# Side-chain substitutions in a minibinder against a ribbon-helix-helix protein

The surface this binder covers is a largely hydrophobic helical face, bordered by charged residues and adjoining a stretch of strand near the N-terminus. It belongs to a putative DNA-binding ribbon-helix-helix protein from Alphaproteobacteria.

Target sequence: MIRKHSVSLHGHRTSFSLEDAFYDELKSLAERNGKTLAQQIRIIDDTRRPEVNLSSAIRLAVLANMKDRLSQQGVA

Starting binder, 71 residues: SKEALFQRHMRTLQKIIDRQNELRNKYGSFLELEAIPEEKLSPERRRAKKELIRLYKRSGKVLNKIKKGLS

Co-folded model of the target and the binder:
Amino acid sequence: MIRKHSVSLHGHRTSFSLEDAFYDELKSLAERNGKTLAQQIRIIDDTRRPEVNLSSAIRLAVLANMKDRLSQQGVA
Amino acid sequence: SKEALFQRHMRTLQKIIDRQNELRNKYGSFLELEAIPEEKLSPERRRAKKELIRLYKRSGKVLNKIKKGLS
Repeated sequence: MIRKHSVSLHGHRTSFSLEDAFYDELKSLAERNGKTLAQQIRIIDDTRRPEVNLSSAIRLAVLANMKDRLSQQGVA
Repeated sequence: SKEALFQRHMRTLQKIIDRQNELRNKYGSFLELEAIPEEKLSPERRRAKKELIRLYKRSGKVLNKIKKGLS
């Protein structure tokens, strides 16, 4: 299920769409980093390339986190 | 192998995300397209909306496969 989400970034309301599975993983990423969901989204928005919209940047951050988790499992 | 399957799913997901971004940049976000009445959608935007729906279903399924491989 894809859902609309809203967040306040730098004093502005910003909306994005995200599949439930990605939203759950975004919450997990924030928890791993010791951030609130809003703080995690702000970090992603601040570091994304201009041509990558926020919802895509969030999906890419989830993907990068999963790559990192796999690498940590294989290092042992 | 399990690692090879995981990497294939990761590449598939990356391609889906890139295509989603391309469609959003060309035709508008899914939220914008959903706000347009069906009878007012141009043929191009109607096709983009349908493709985005398929891509979101696929990306969710692929992500769930990746998650299972990590647990």

The binder's first helix runs along target L60, L63, K67 and L70. Its second helix lays F30 and L31 against the target's strands, and its third crosses target E19, A21, F22 and M66. Both chains have an L63, a K67 and an L70, so keep an eye on which is meant.

All structures here are models, and every effect on binding is a computed prediction rather than a measurement. Each design is built on, and compared with, the best one so far, which I call the template.

## I17E

The I17E substitution is predicted to be harmless. In helix 1, the isoleucine rests against target R59 and L60, whereas the glutamate hydrogen bonds to target S56. Nearby, binder L13 loses target F22 and binder Q14 loses target L63, while the start of the helix picks up contacts. The new interactions may offset the lost packing. With no net gain, the template keeps I17.

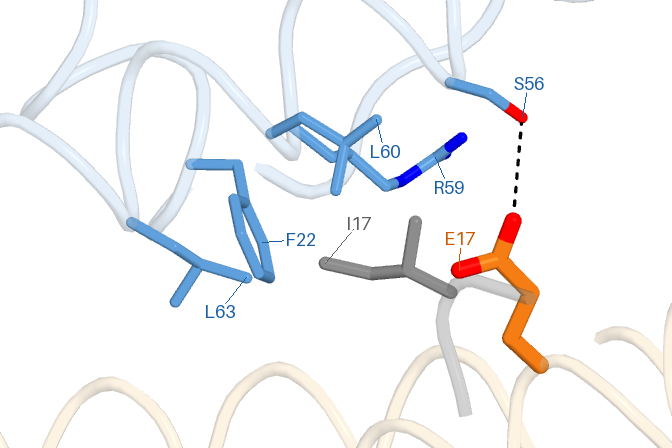
Binder I17E near target S56, R59 and L60, with the old side chain in gray, the new one in orange and target residues in blue. The close-ups each come from a single predicted structure, whose polar contacts are dashed; the text follows the consensus of the predictions, so the two can differ.

## L63V

With L63V, the design is predicted to bind about as well as the template. This helix 3 leucine sits in a hydrophobic patch formed by target A21, F22, V62 and M66. Valine, a carbon shorter, no longer reaches V62 but keeps the rest, which is apparently enough. Leucine stays.

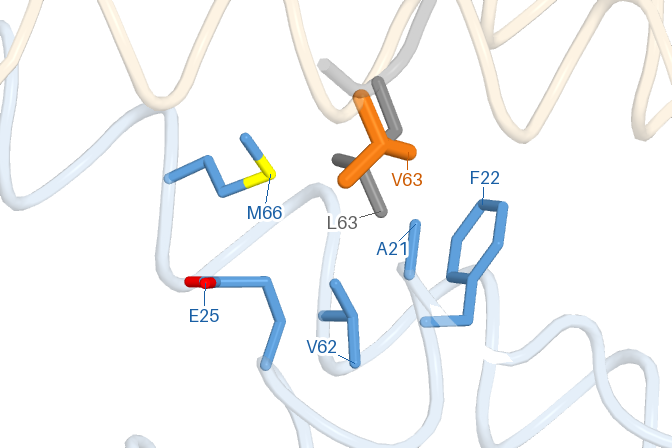
Binder L63V among target A21, F22, V62 and M66.

## S59Y and N64H

Together, S59Y and N64H are predicted to be very harmful. In the template's helix 3, S59 hydrogen bonds to target E19 and N64 only grazes target A21. The new design cannot be placed reliably on the target, so there are no new contacts to interpret. A tyrosine may be too large for the serine's space, but the two substitutions are not separated. Neither is kept.

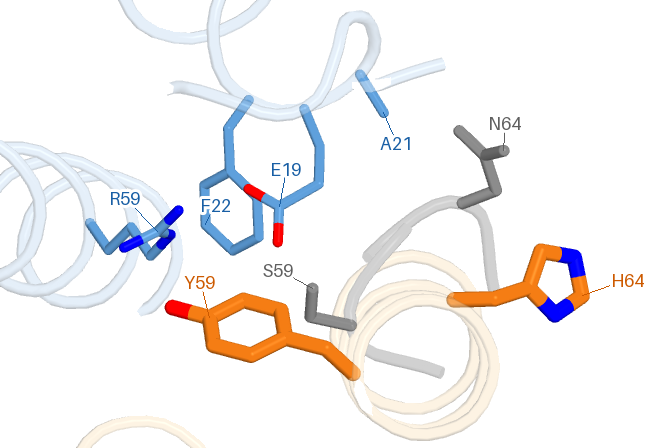
Binder S59Y and N64H, shown with target E19, A21, F22 and R59.

## Q7E

Q7E is predicted to be harmless. The glutamine lies at the edge of the interface on helix 1, just brushing target L70, and the glutamate is similarly loose against target K67 and L70. An acid near a lysine might suggest a salt bridge, but none appears in the model. Binder F6 gains some packing, binder Q14 loses some, and the template is unchanged.

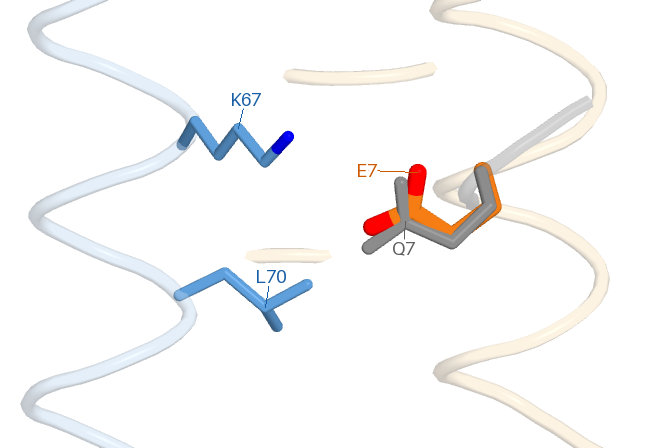
Binder Q7E beside target K67 and L70.

## G60E

The G60E design is predicted to bind better. Glycine in helix 3 offers almost nothing to target A21. Glutamate lies against target E19 and A21 and hydrogen bonds to the backbone of target M1, D20 and A21. The gain comes despite the nearby negative charge of target D20 and the loss of binder L63's contact with target V62.

The added contacts could be responsible, but so could simply replacing glycine, whose flexibility tends to destabilize a helix. This design becomes the template.

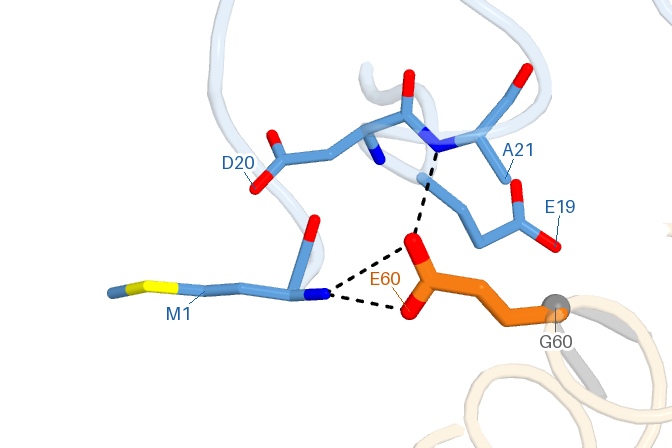
Binder G60E with target M1, E19, D20 and A21.

## Y56G

On that background, Y56G is predicted to be helpful. The helix 3 tyrosine contacts target I2, E19 and R59, while glycine hardly reaches E19. With the ring gone, target E19 changes its hydrogen bond partner from binder S59 to binder Q20, and binder F30 meets target S17.

Losing packing and putting glycine in a helix are both usually costly. My inference is that the tyrosine gets in the way of a better arrangement of its neighbors. Y56G joins G60E in the template.

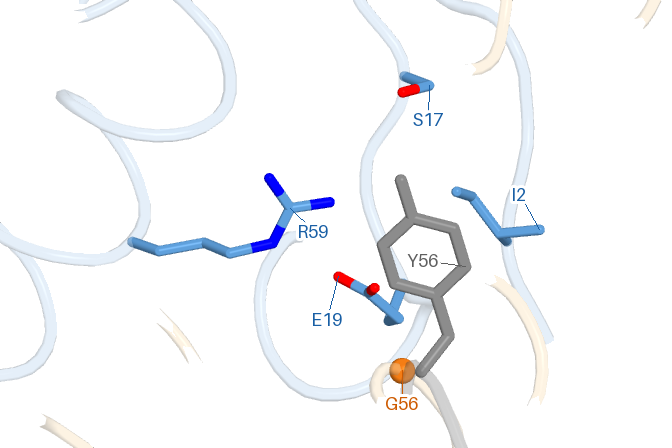
Binder Y56G with target I2, S17, E19 and R59.

## M10Y

M10Y is predicted to be harmful. From helix 1, the methionine stretches across target L63, M66 and K67, of which tyrosine retains only L63. Binder K67 regains a contact with target M66, but that does not make up the difference. A flexible chain can probably follow this surface more closely than a rigid ring, and the template keeps methionine.

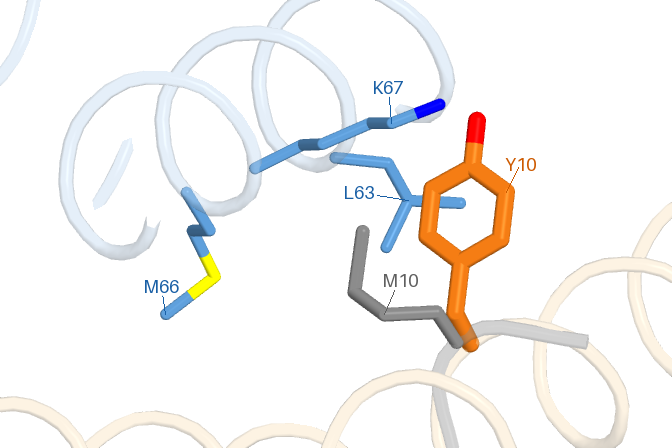
Binder M10Y facing target L63, M66 and K67.

## E60A

The E60A substitution is predicted to be harmless. Alanine gives up the glutamate's hydrogen bonds to the target backbone and makes only glancing contact with target E19, A21 and F22. The bond between binder Q20 and target E19 also disappears.

Those bonds therefore look dispensable here. The earlier benefit of G60E may owe more to removing glycine at this site than to adding a carboxylate, although position 56 has changed in between. E60 remains in the template.

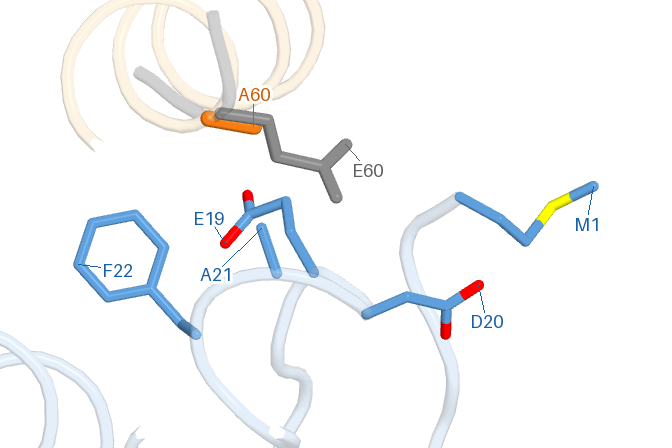
Binder E60A near target M1, E19, D20, A21 and F22.

## F6E

A design carrying F6E is predicted to bind about the same. Near the start of helix 1, both phenylalanine and glutamate lean on target L70, the glutamate presumably through its methylene groups. Binder M10 also reaches that leucine, while binder Q20 and F30 lose target E19 and S17, respectively. The aromatic ring seems unnecessary, but the acid brings no advantage and is not adopted.

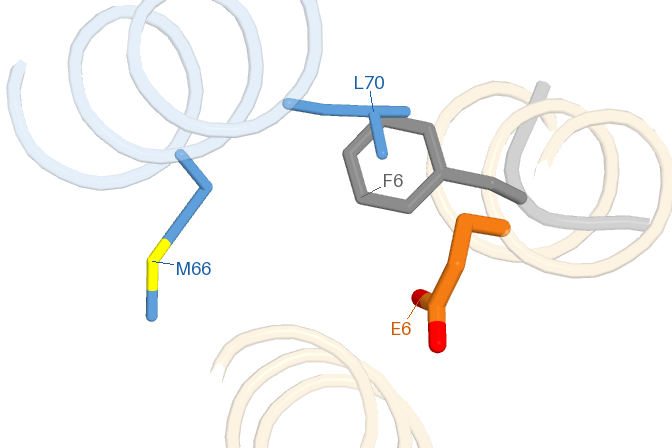
Binder F6E alongside target M66 and L70.

## M10W

With M10W, the design is predicted to bind worse. Tryptophan keeps target L63 and K67 but loses target M66, which binder K67 again picks up. Both aromatic replacements thus give up the contact from position 10 to target M66, supporting the idea that bulky rings fit this site poorly. The template stands.

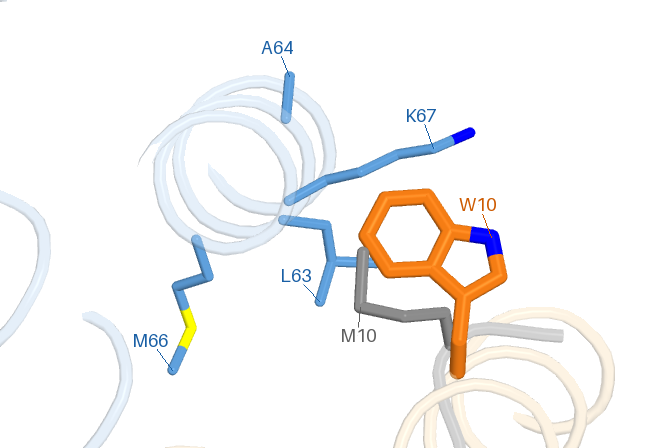
Binder M10W with target L63, A64, M66 and K67.

## Q14V and I17V

The pair Q14V and I17V is predicted to be harmful. Both shorten side chains in helix 1. V14 scarcely reaches target L63, on which the glutamine rests, while V17 still contacts target R59 and L60. Thinner packing could explain the loss, as could valine's modest helix propensity. Neither substitution can be blamed individually, and both are dropped.

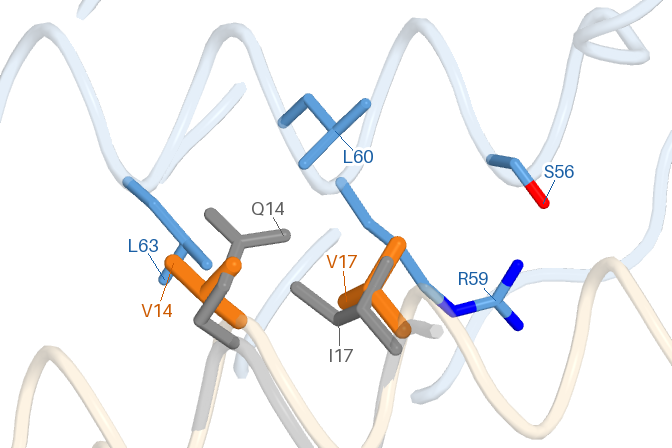
Binder Q14V and I17V opposite target S56, R59, L60 and L63.

## L70A

The L70A design is predicted to bind worse. At the end of helix 3, binder L70 nestles against target M66, R69 and L70 and makes a backbone hydrogen bond with target Q73. Alanine holds no consistent contact, and farther away binder Q20 and F30 lose target E19 and S17. The leucine likely anchors this end of the helix in a way a methyl group cannot, and it is retained.

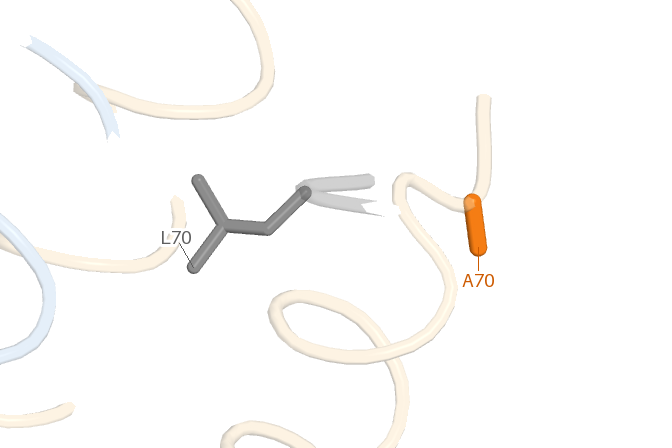
Binder L70A, with the old binder overlaid on the new pose and no target residue close enough to be drawn.

## F6I

F6I is predicted to be helpful. Isoleucine contacts target L70 just as phenylalanine does, but now binder E3, Q7 and M10 close in on that leucine too. Binder F30 loses target S17.

Since all three side chains tried at position 6 reach target L70, that contact alone does not explain the gain. A compact hydrophobic residue may let the surrounding turns of helix 1 settle closer. F6I is carried forward.

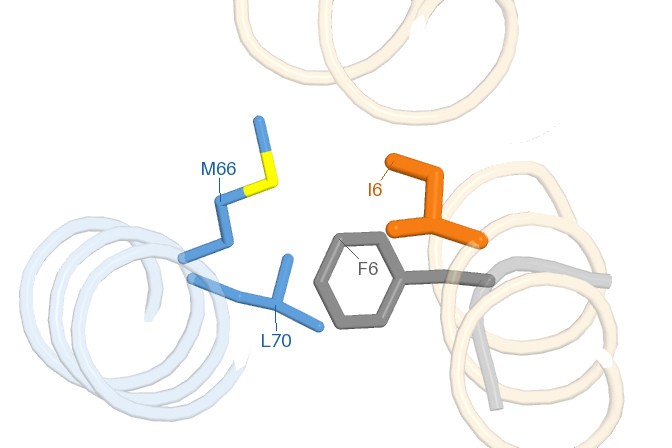
Binder F6I next to target M66 and L70.

## N21E and F30R

Combining N21E with F30R is predicted to be harmless. In helix 1, E21 preserves the asparagine's hydrogen bond to target S56 and adds a bond to the backbone of target N53. In helix 2, R30 takes over the phenylalanine's contact with target I2, but neighboring binder L31 loses target S15 and F16. A polar gain may cancel a packing loss, or both may matter little. Neither substitution enters the template.

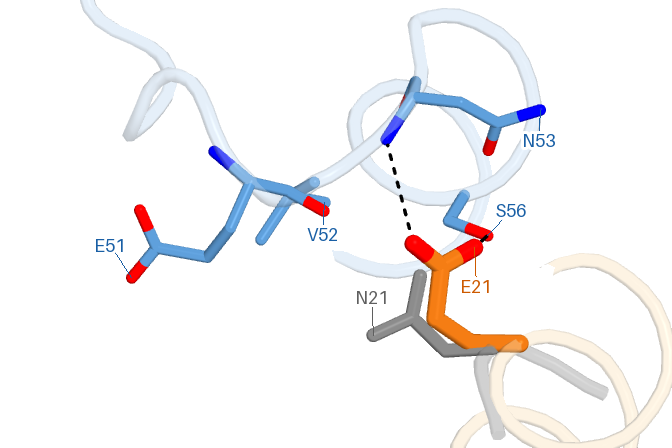
Binder N21E with target E51, V52, N53 and S56.

## E3R

The charge reversal E3R is predicted to leave binding about where it is. Either side chain touches target L70 from the start of helix 1, and no other contacts change. That fits a peripheral position where the carbon chain supplies the contact and the charged tip matters little. The template keeps E3.

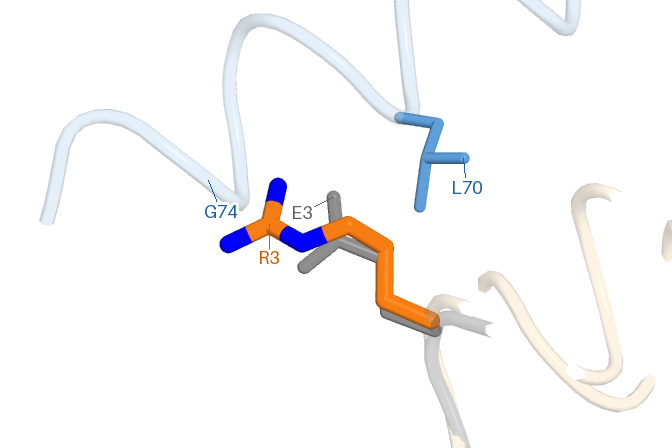
Binder E3R near target L70 and G74.

## M10Q and R24A

With M10Q and R24A, both in helix 1, the design is predicted to bind better. Glutamine, unbranched and flexible like methionine, stays against target L63 and K67. It trades packing against target M66 and L70 for a hydrogen bond to the M66 backbone.

Binder R24 hydrogen bonds to target S56 but also puts a positive charge close to target R59. Alanine removes both interactions and only skims target N53. Meanwhile, binder I17 gains target S56 and L63, binder Q20 settles against target R59, and binder K67 loses target M66.

Relief of charge repulsion and the new backbone bond are both plausible causes, and this design cannot distinguish them. Both substitutions go into the template.

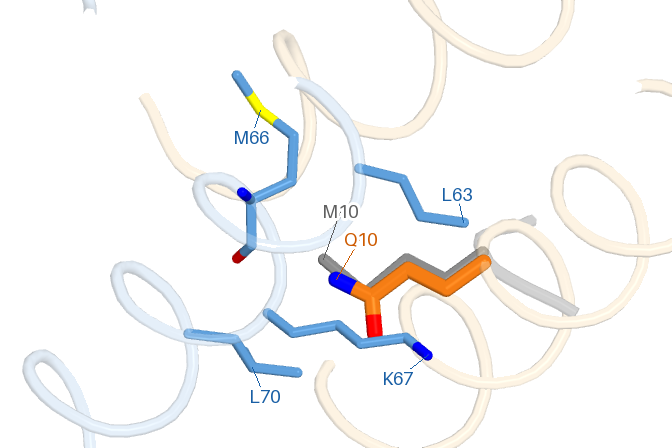
Binder M10Q with target L63, M66, K67 and L70.

## Q14Y and G56H

Q14Y plus G56H is predicted to be harmless. The tyrosine in helix 1 keeps target L63 and adds target L60, while the histidine in helix 3 reaches target I2 and E19 from a position that had little contact. Binder N25 and S59 gain hydrogen bonds to target N53 and E19, respectively, and binder L13 loses target L63. The contacts do not explain why this fuller interface brings no predicted gain. The template stays as it is.

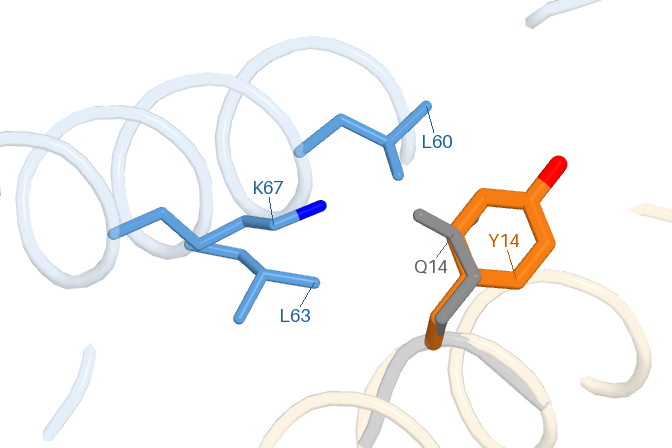
Binder Q14Y beside target L60, L63 and K67.

## The resulting design

The best design overall carries F6I, M10Q, R24A, Y56G and G60E. It is predicted to bind far better than the start, and its interface is modeled with confidence.

Final sequence: SKEALIQRHQRTLQKIIDRQNELANKYGSFLELEAIPEEKLSPERRRAKKELIRLGKRSEKVLNKIKKGLS

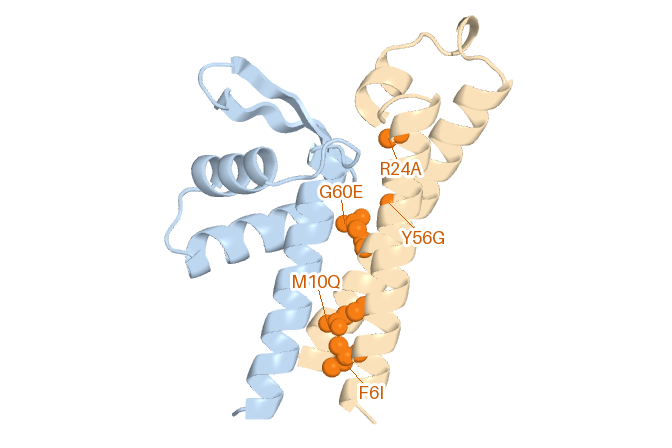
The whole final complex, with the target in pale blue, the binder in pale orange and side chains that differ from the start as orange spheres.

## What this target wants from a binder

The predictions favor hydrophobic coverage of the target face running from F22 through L63 and M66 to L70. On the binder, that means leucine over alanine at 70, isoleucine over phenylalanine or glutamate at 6, and either leucine or valine at 63. Binder L13 and I66 add to this packing, L31 covers the strand, and K67 forms a salt bridge with target E25, although none of these is varied here.

Along binder helix 1, the models prefer a slender, flexible side chain at 10: methionine, or glutamine together with alanine at 24. Isoleucine or glutamate serves at 17, and a polar residue at 21 bonds to target S56. Positions 3 and 7 tolerate the changes of charge tried. Around target E19, the preference is for glycine over tyrosine at binder 56, but glutamate over glycine at 60, where alanine does about as well as glutamate.

The predictions argue against aromatic rings at binder 10, truncation at 70, valines at both 14 and 17, and especially S59Y combined with N64H. Added contacts do not always improve predicted binding, so judge each side chain also by how its neighbors sit on the target.